# Changes to a minibinder against ribonuclease P protein

The target was the ribonuclease P protein component from Prosthecochloris.

Target sequence: MNQVIRNTLGKNEILRGRKQIAGLFASGKSFRRGILRILYTSVNRRDDDTLQDAAQVLFVVSKRAVPRATRRNRIRRLMREAYRHEKSSAVACARSLARKSGKSLCMALIYTGRTGSALSVDMLRKEINGLLEDVIRNLDAENDQDCRNAESP

Starting binder sequence: SEEEEAKLAEEKREKVESEIAKLLKQGKPKEAFEKGEKYVKTLNLNENEREMLKEFRSRIENLIEKYEKSKDKKEKKEILKFMIEVYMTMIDIL

Folding the sequences together gives this model.
Amino acid sequence: MNQVIRNTLGKNEILRGRKQIAGLFASGKSFRRGILRILYTSVNRRDDDTLQDAAQVLFVVSKRAVPRATRRNRIRRLMREAYRHEKSSAVACARSLARKSGKSLCMALIYTGRTGSALSVDMLRKEINGLLEDVIRNLDAENDQDCRNAESP
Amino acid sequence: SEEEEAKLAEEKREKVESEIAKLLKQGKPKEAFEKGEKYVKTLNLNENEREMLKEFRSRIENLIEKYEKSKDKKEKKEILKFMIEVYMTMIDIL
């Protein structure tokens, strides 16, 4: 029924596993653009949890960068909104990887800007789009495959 | 009470996070590493957490090396920012 990638962001798309998060920050690969950094890794899928999407993402805004909690929450919401709109190619790549290799894509989007930076969803969308393209390109090279949805029937 | 113990533990984490971030902002990543090592020694880590710690240490040591080798002021600043995120995650997870 729902074979297309939706602009929504469900609970099973949010990365929450402590072990996966630790591995991501300890050894995940990294790209930086503007005021954002992405970390990513591919891990073997496990069935020790409820259903997990092939692509899982965490949004990080540190207390050090943005001391006020209300401001941090606002920045996370803007990042989440931007990701929702740009995620489709990365999710398609992750689903192809899951089908072919049994691996999931884990990501963290990290805000590296200042507390006073002017932000818009459109600005963040452009940076997130570039970061996700970097991830897709690197995943294709690492797995010797084309993970993009462009070859889908 | 359990609530007071959790609040004190959170305050301790926030203090060590602040000290590490301050040292990193001052361009003192080796001193930050020493501070982090002292903190983790106070923790009761299980086998899985000790393995995670090894991975974090390896990344931090690699970032320190990259910081010291870099001649680009902007790159050095970005390395320090990333080290902060790695430390904050490690301390939160462990």
């Amino acid at each position: 029924m729902n074979q297309v990638i939706r602009n929504t962001l469900g609970k099973n798309e949010i990365l929450r596993g402590r072990k996966q998060i630790a591995g991501l920050f300890a050894s995940g690969k990294s790209f930086r653009r503007g005021i954002l950094r992405i970390l990513y890794t591919s891990v073997n899928r496990r069935d020790d949890d409820t259903l997990q999407d092939a692509a899982q993402v965490l949004f990080v805004v540190s207390k050090r960068a943005v001391p006020r909690a209300t401001r941090r929450n606002r920045i996370r919401r803007l990042m989440r909104e931007a990701y929702r709109h740009e995620k489709s190619s990365a999710v398609a790549c992750a689903r192809s990887l899951a089908r072919k290799s049994g691996k999931s894509l884990c990501m963290a989007l990290i805000y590296t800007g200042r507390t006073g930076s002017a932000l818009s969803v459109d600005m963040l969308r452009k940076e997130i789009n570039g970061l996700l393209e970097d991830v897709i390109r690197n995943l294709d090279a690492e797995n010797d495959q084309d993970c993009r949805n462009a070859e889908s029937p | 009470s359990e609530e007071e113990e959790a609040k004190l533990a959170e305050e301790k984490r926030e203090k060590v996070e602040s000290e590490i971030a301050k040292l990193l902002k001052q361009g003192k990543p080796k001193e930050a590493f020493e501070k982090g090592e002292k903190y983790v020694k106070t923790l009761n880590l299980n086998e899985n957490e000790r393995e995670m710690l090894k991975e974090f240490r390896s990344r931090i040591e690699n970032l320190i090396e990259k910081y010291e080798k870099s001649k680009d002021k902007k790159e050095k600043k970005e390395i320090l920012k990333f080290m902060i995120e790695v430390y904050m995650t490690m301390i939160d997870i462990l």

All structures and binding outcomes described here were predicted by computer, not measured.

## E85I

In the binder's fourth helix, Glu85 hydrogen-bonded to the target's Ser62 and rested against its Ile110. Set against the starting design, the E85I mutant was predicted to bind more weakly, and it was dropped. It could not be placed on the target with confidence. Isoleucine cannot accept a side-chain hydrogen bond, so a polar anchor may have been lost.

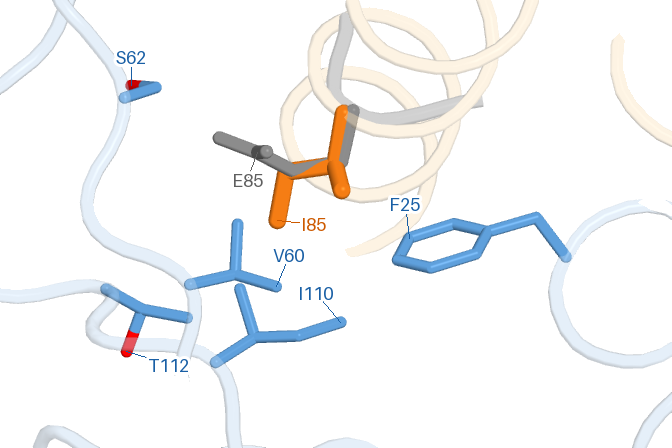
E85I laid onto the earlier pose, with the old side chain in gray, the new one in orange, and target residues including Ser62 and Ile110 in blue. Throughout, dashed lines are the polar contacts of just the one model drawn; the text goes by what most predictions agree on, which may be fewer bonds.

## T89A

One turn along that helix, Thr89 lay against the target's Phe25. With T89A, predicted recognition of the target improved, and this mutant became the current lead. Ala89 only grazed the target's Phe25 and Val60, and the binder shifted, bringing its Lys81 against the target's Arg32. A smaller side chain may have let the helix settle more comfortably.

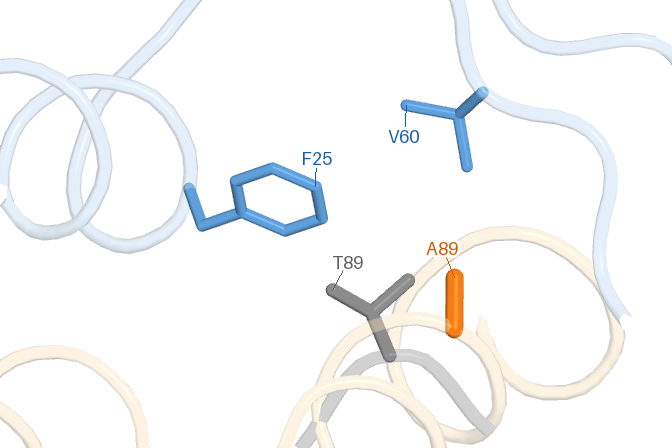
T89A beside the target's Phe25 and Val60, with the old binder laid onto the new pose.

## R59F

Arg59, in the binder's third helix, hydrogen-bonded to the target's backbone at Phe25 and Gly28 and touched its Ala26 and Ser27. R59F was a predicted loss for binding and was not kept. The new ring met only the target's Phe25. Arginine can donate hydrogen bonds to carbonyls exposed at a helix end, a role that ring contact apparently could not replace.

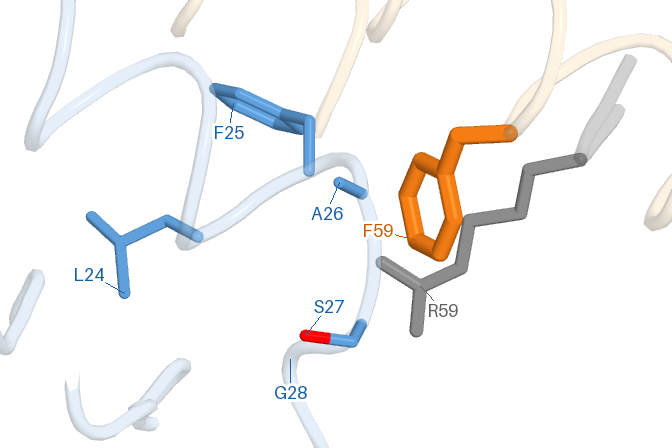
R59F beside the target's stretch from Leu24 to Gly28.

## E49K

Earlier in the third helix, Glu49 formed a salt bridge with the target's Arg18. With E49K in place, the modelled binder appeared to underperform the current lead, which stayed. Lys49 hardly reached that arginine, and the binder moved. Trading an attractive charge for a repulsive one probably cost something in this background.

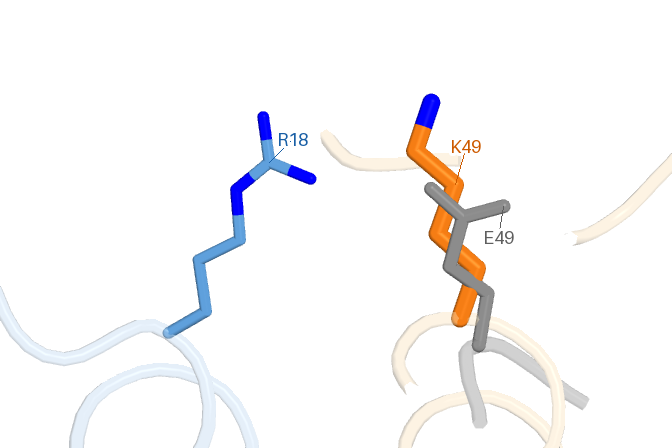
E49K near the target's Arg18.

## L63R

Leu63, also in the binder's third helix, had no consistent contact with the target. The L63R mutant was expected to bind less avidly than the current lead and was set aside. The arginine found no steady partner either, so the contacts did not explain the result.

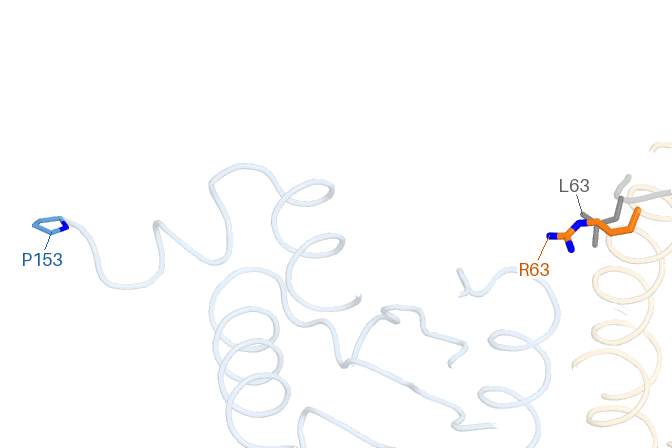
L63R with the target's Pro153.

## F56H

The binder's Phe56, midway along the third helix, sat against the target's Phe25 and Ala26. The prediction for F56H was weaker binding than the current lead, and phenylalanine stayed. His56 still touched the target's Phe25 and gained a hydrogen bond to its backbone, but lost Ala26. This nonpolar patch seemed to suit a hydrophobic ring better than a smaller, polar one.

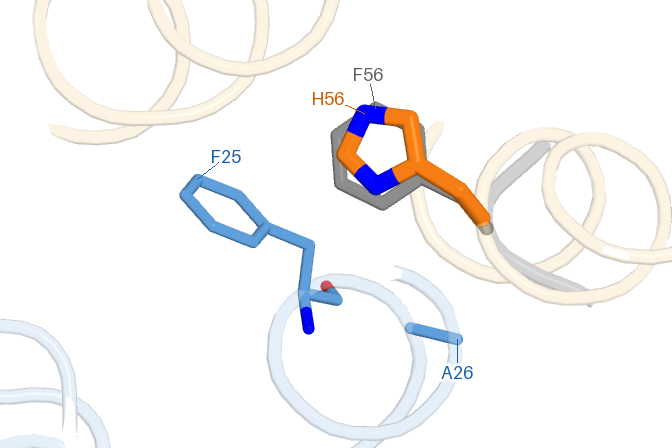
F56H beside the target's Phe25 and Ala26.

## E17K

In the binder's first helix, Glu17 only brushed the target's Arg64. Against the current lead, the E17K mutant was computed to bind far more weakly and was discarded. No reliable bound arrangement emerged. A new positive charge near the target's Lys63 and Arg64 may have been repelled, since electrostatic forces reach beyond direct contact.

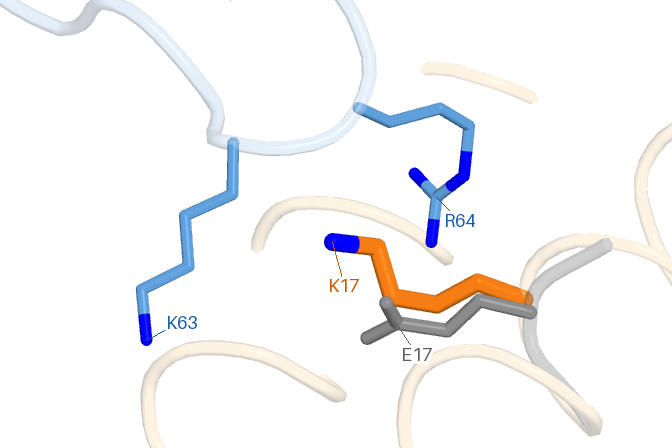
E17K laid onto the earlier pose, near the target's Lys63 and Arg64.

## A21L

A turn further on, the binder's Ala21 nestled against the target's Arg64. Predicted recognition was poorer in the A21L mutant than in the current lead, so alanine was retained. Leu21 touched the same arginine, and the binder's Ala89 came closer to the target's Phe25. The extra bulk found no new partner, but the contacts gave no clear cause for the decline.

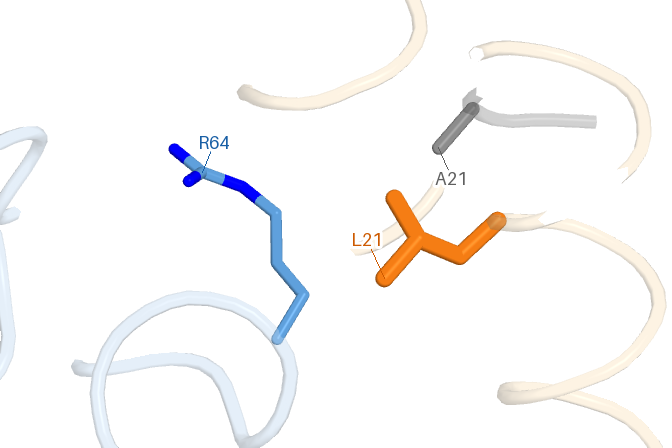
A21L beside the target's Arg64.

## K81I

Lys81, in the binder's fourth helix, pressed against the target's Arg32, putting two positive charges close together. K81I was a large predicted gain for binding and became the current lead. Ile81 made only light contact with the target's Arg37. The binder shifted, bringing its Met52 against the target's Lys19 and its Phe56 against Ala22, while its Glu85 lost a salt bridge to Arg32. Relief of repulsion, and the repositioning that came with it, probably mattered more than isoleucine's own contact.

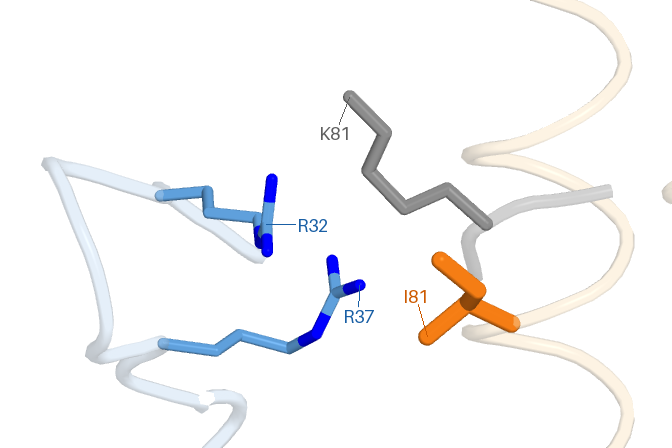
K81I near the target's Arg32 and Arg37.

## F56W, E78K and I84L

The binder's Phe56 now covered the target's Ala22, Phe25 and Ala26. In the binder's fourth helix, Glu78 formed a salt bridge with the target's Arg32, and Ile84 skimmed the target's Arg64. With F56W, E78K and I84L in place, the modelled binder appeared to fall far short of the current lead, and none was kept.

It docked differently: Trp56 retained only the target's Phe25, while Lys78 and Leu84 had no lasting contacts. Charge reversal beside an arginine and an oversized ring were both plausible causes, but the three changes could not be separated.

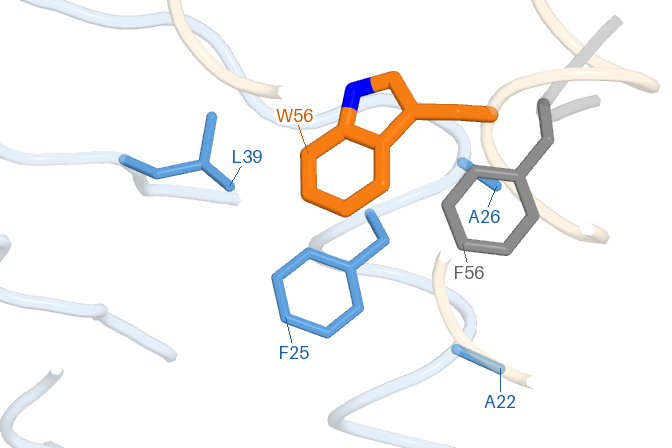
F56W with the target's Ala22, Phe25, Ala26 and Leu39.

## T42S

Thr42, in the binder's second helix, made no regular contact with the target. The T42S mutant was expected to bind about as avidly as the current lead, which remained in place. Serine was equally uninvolved, as might be expected of a conservative change away from the interface.

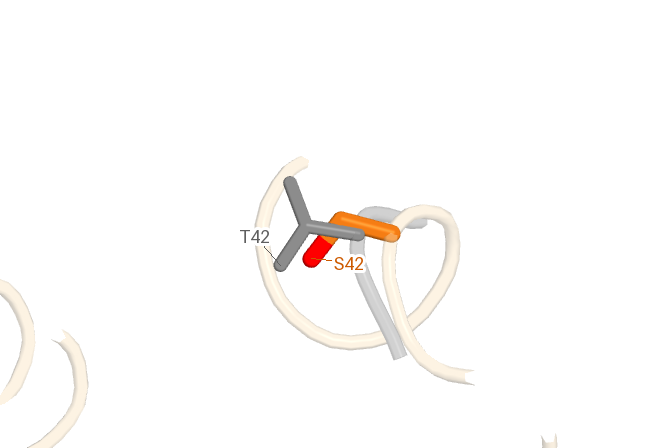
T42S, with no target residue close enough to draw.

## F82E

The binder's Phe82, in the fourth helix, leaned on Arg37 and Leu39 in the target's strands. F82E was predicted to show weaker binding than the current lead and was not carried forward. Glu82 held no stable contact, and the binder adopted a different pose. Although an acid might have paired with the arginine, this site apparently needed a nonpolar surface to cover the leucine.

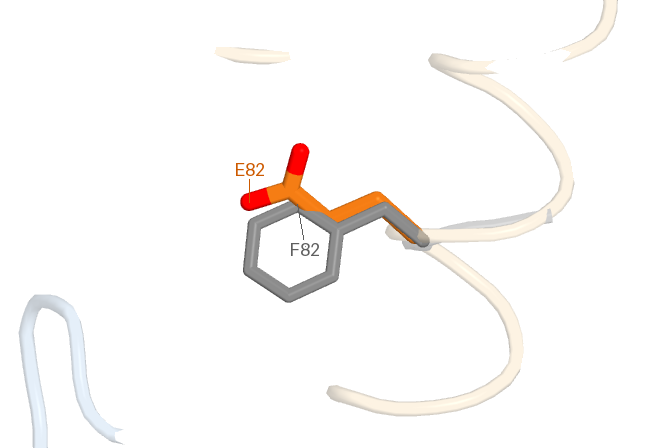
F82E with the old binder laid onto the new pose and no target residue close enough to draw.

## K25V, E49K and E55K

Lys25, in the binder's first helix, sat near the like-charged Arg64 of the target. In the binder's third helix, Glu49 lay against the target's Arg18 in a salt bridge, and Glu55 lightly touched the target's Gly23, Ala26 and Ser27. Compared with the current lead, the mutant carrying K25V, E49K and E55K was predicted to bind more tightly, and all three changes were carried forward.

Val25 rested against the target's Arg64, Lys49 had no steady partner, and Lys55 grazed the target's Ala26 and Ser27. The binder shifted, and its Glu78 gained a salt bridge to the target's Arg37 and contacts with Arg32 and Thr112. Removing repulsion at position 25 may have helped, but no single change could be credited. E49K had lowered predicted binding alone in an earlier background, so it may simply have been tolerated here.

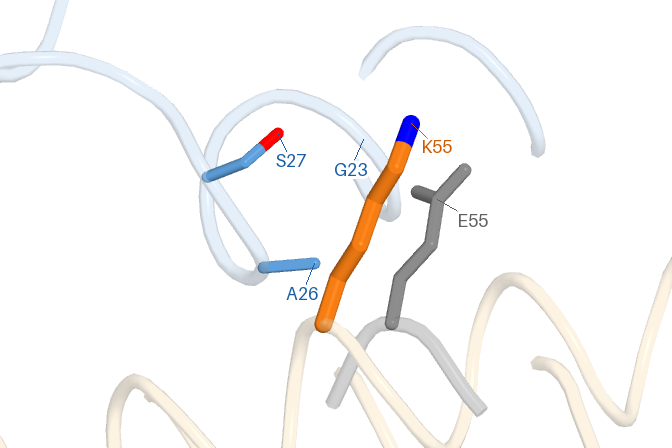
E55K near the target's Gly23, Ala26 and Ser27.

## K77Y

Lys77, in the binder's fourth helix, lay close to another positive charge, the target's Arg114. In the K77Y mutant, predicted recognition improved over the current lead, and it took over that place. Tyr77 lay against the same arginine. Removing the repulsion was a likely reason, and this comparison could not show whether the ring added anything.

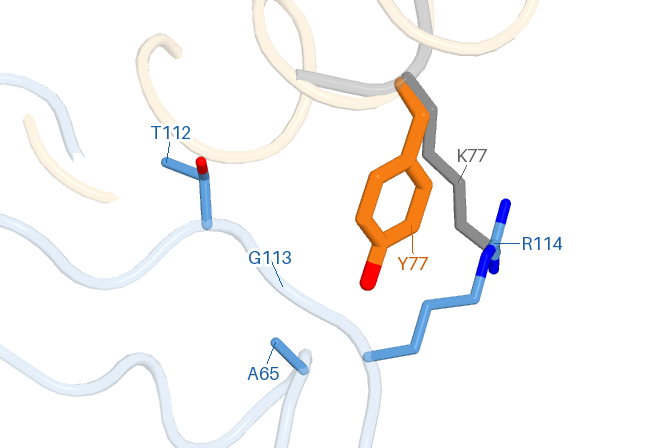
K77Y near the target's Ala65 and its loop from Thr112 to Arg114.

## Y77D

The binder's new Tyr77 rested on the target's Arg114. Y77D was predicted to be roughly binding-neutral, so the current lead kept its tyrosine. Asp77 made no persistent contact with the target. That two such different residues fared alike suggested that the earlier gain came mainly from removing lysine's charge.

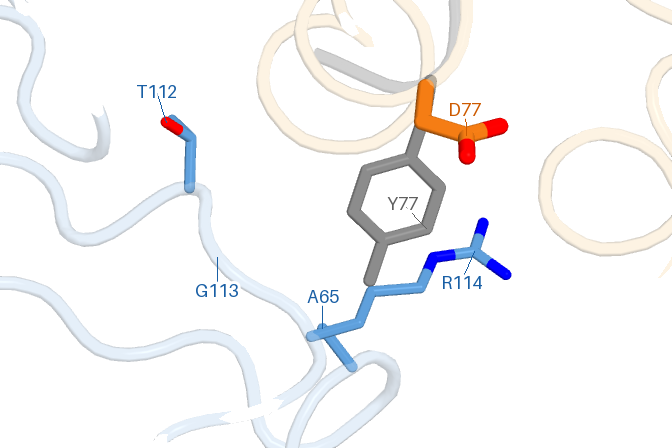
Y77D near the target's Ala65, Thr112, Gly113 and Arg114.

## The resulting design and the target's preferences

The best design carried K25V, E49K, E55K, K77Y, K81I and T89A. Its interface was modelled with confidence, and its predicted binding was far better than that of the starting design.

Final binder sequence: SEEEEAKLAEEKREKVESEIAKLLVQGKPKEAFEKGEKYVKTLNLNENKREMLKKFRSRIENLIEKYEKSKDKKEKYEILIFMIEVYMAMIDIL

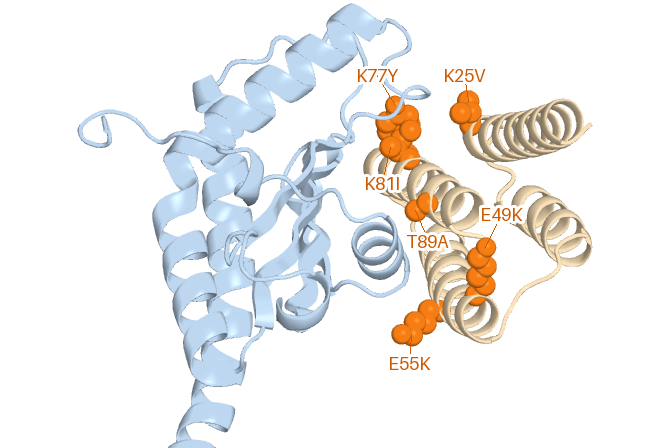
The whole final complex, with the target in pale blue, the binder in pale orange, and side chains that differ from the start as orange spheres.

The predictions favored an interface carried mainly by the binder's third and fourth helices. Its nonpolar center was Phe56 over the target's Ala22, Phe25 and Ala26, and Phe82 over the target's Arg37, Leu39 and Ile110. Alanine was preferred to threonine at binder position 89, facing the target's Phe25, and to leucine at position 21, facing the target's Arg64.

The favored polar anchors were the binder's Arg59, bonding to the target's backbone at Leu24, Phe25 and Gly28, and its Glu85, bonding to the target's Ser62. The final model also paired the binder's Glu75 with the target's Arg32, Glu78 with Arg32 and Arg37, and Asp92 with Arg18, though none of these acids was tested alone.

Above all, the predictions favored keeping lysine away from binder positions 17, 77 and 81, which faced target arginines. Glutamate suited 17, isoleucine suited 81, and either tyrosine or aspartate served at 77. They also argued against replacing the two central phenylalanines with polar residues, or the two hydrogen-bonding anchors with hydrophobic ones.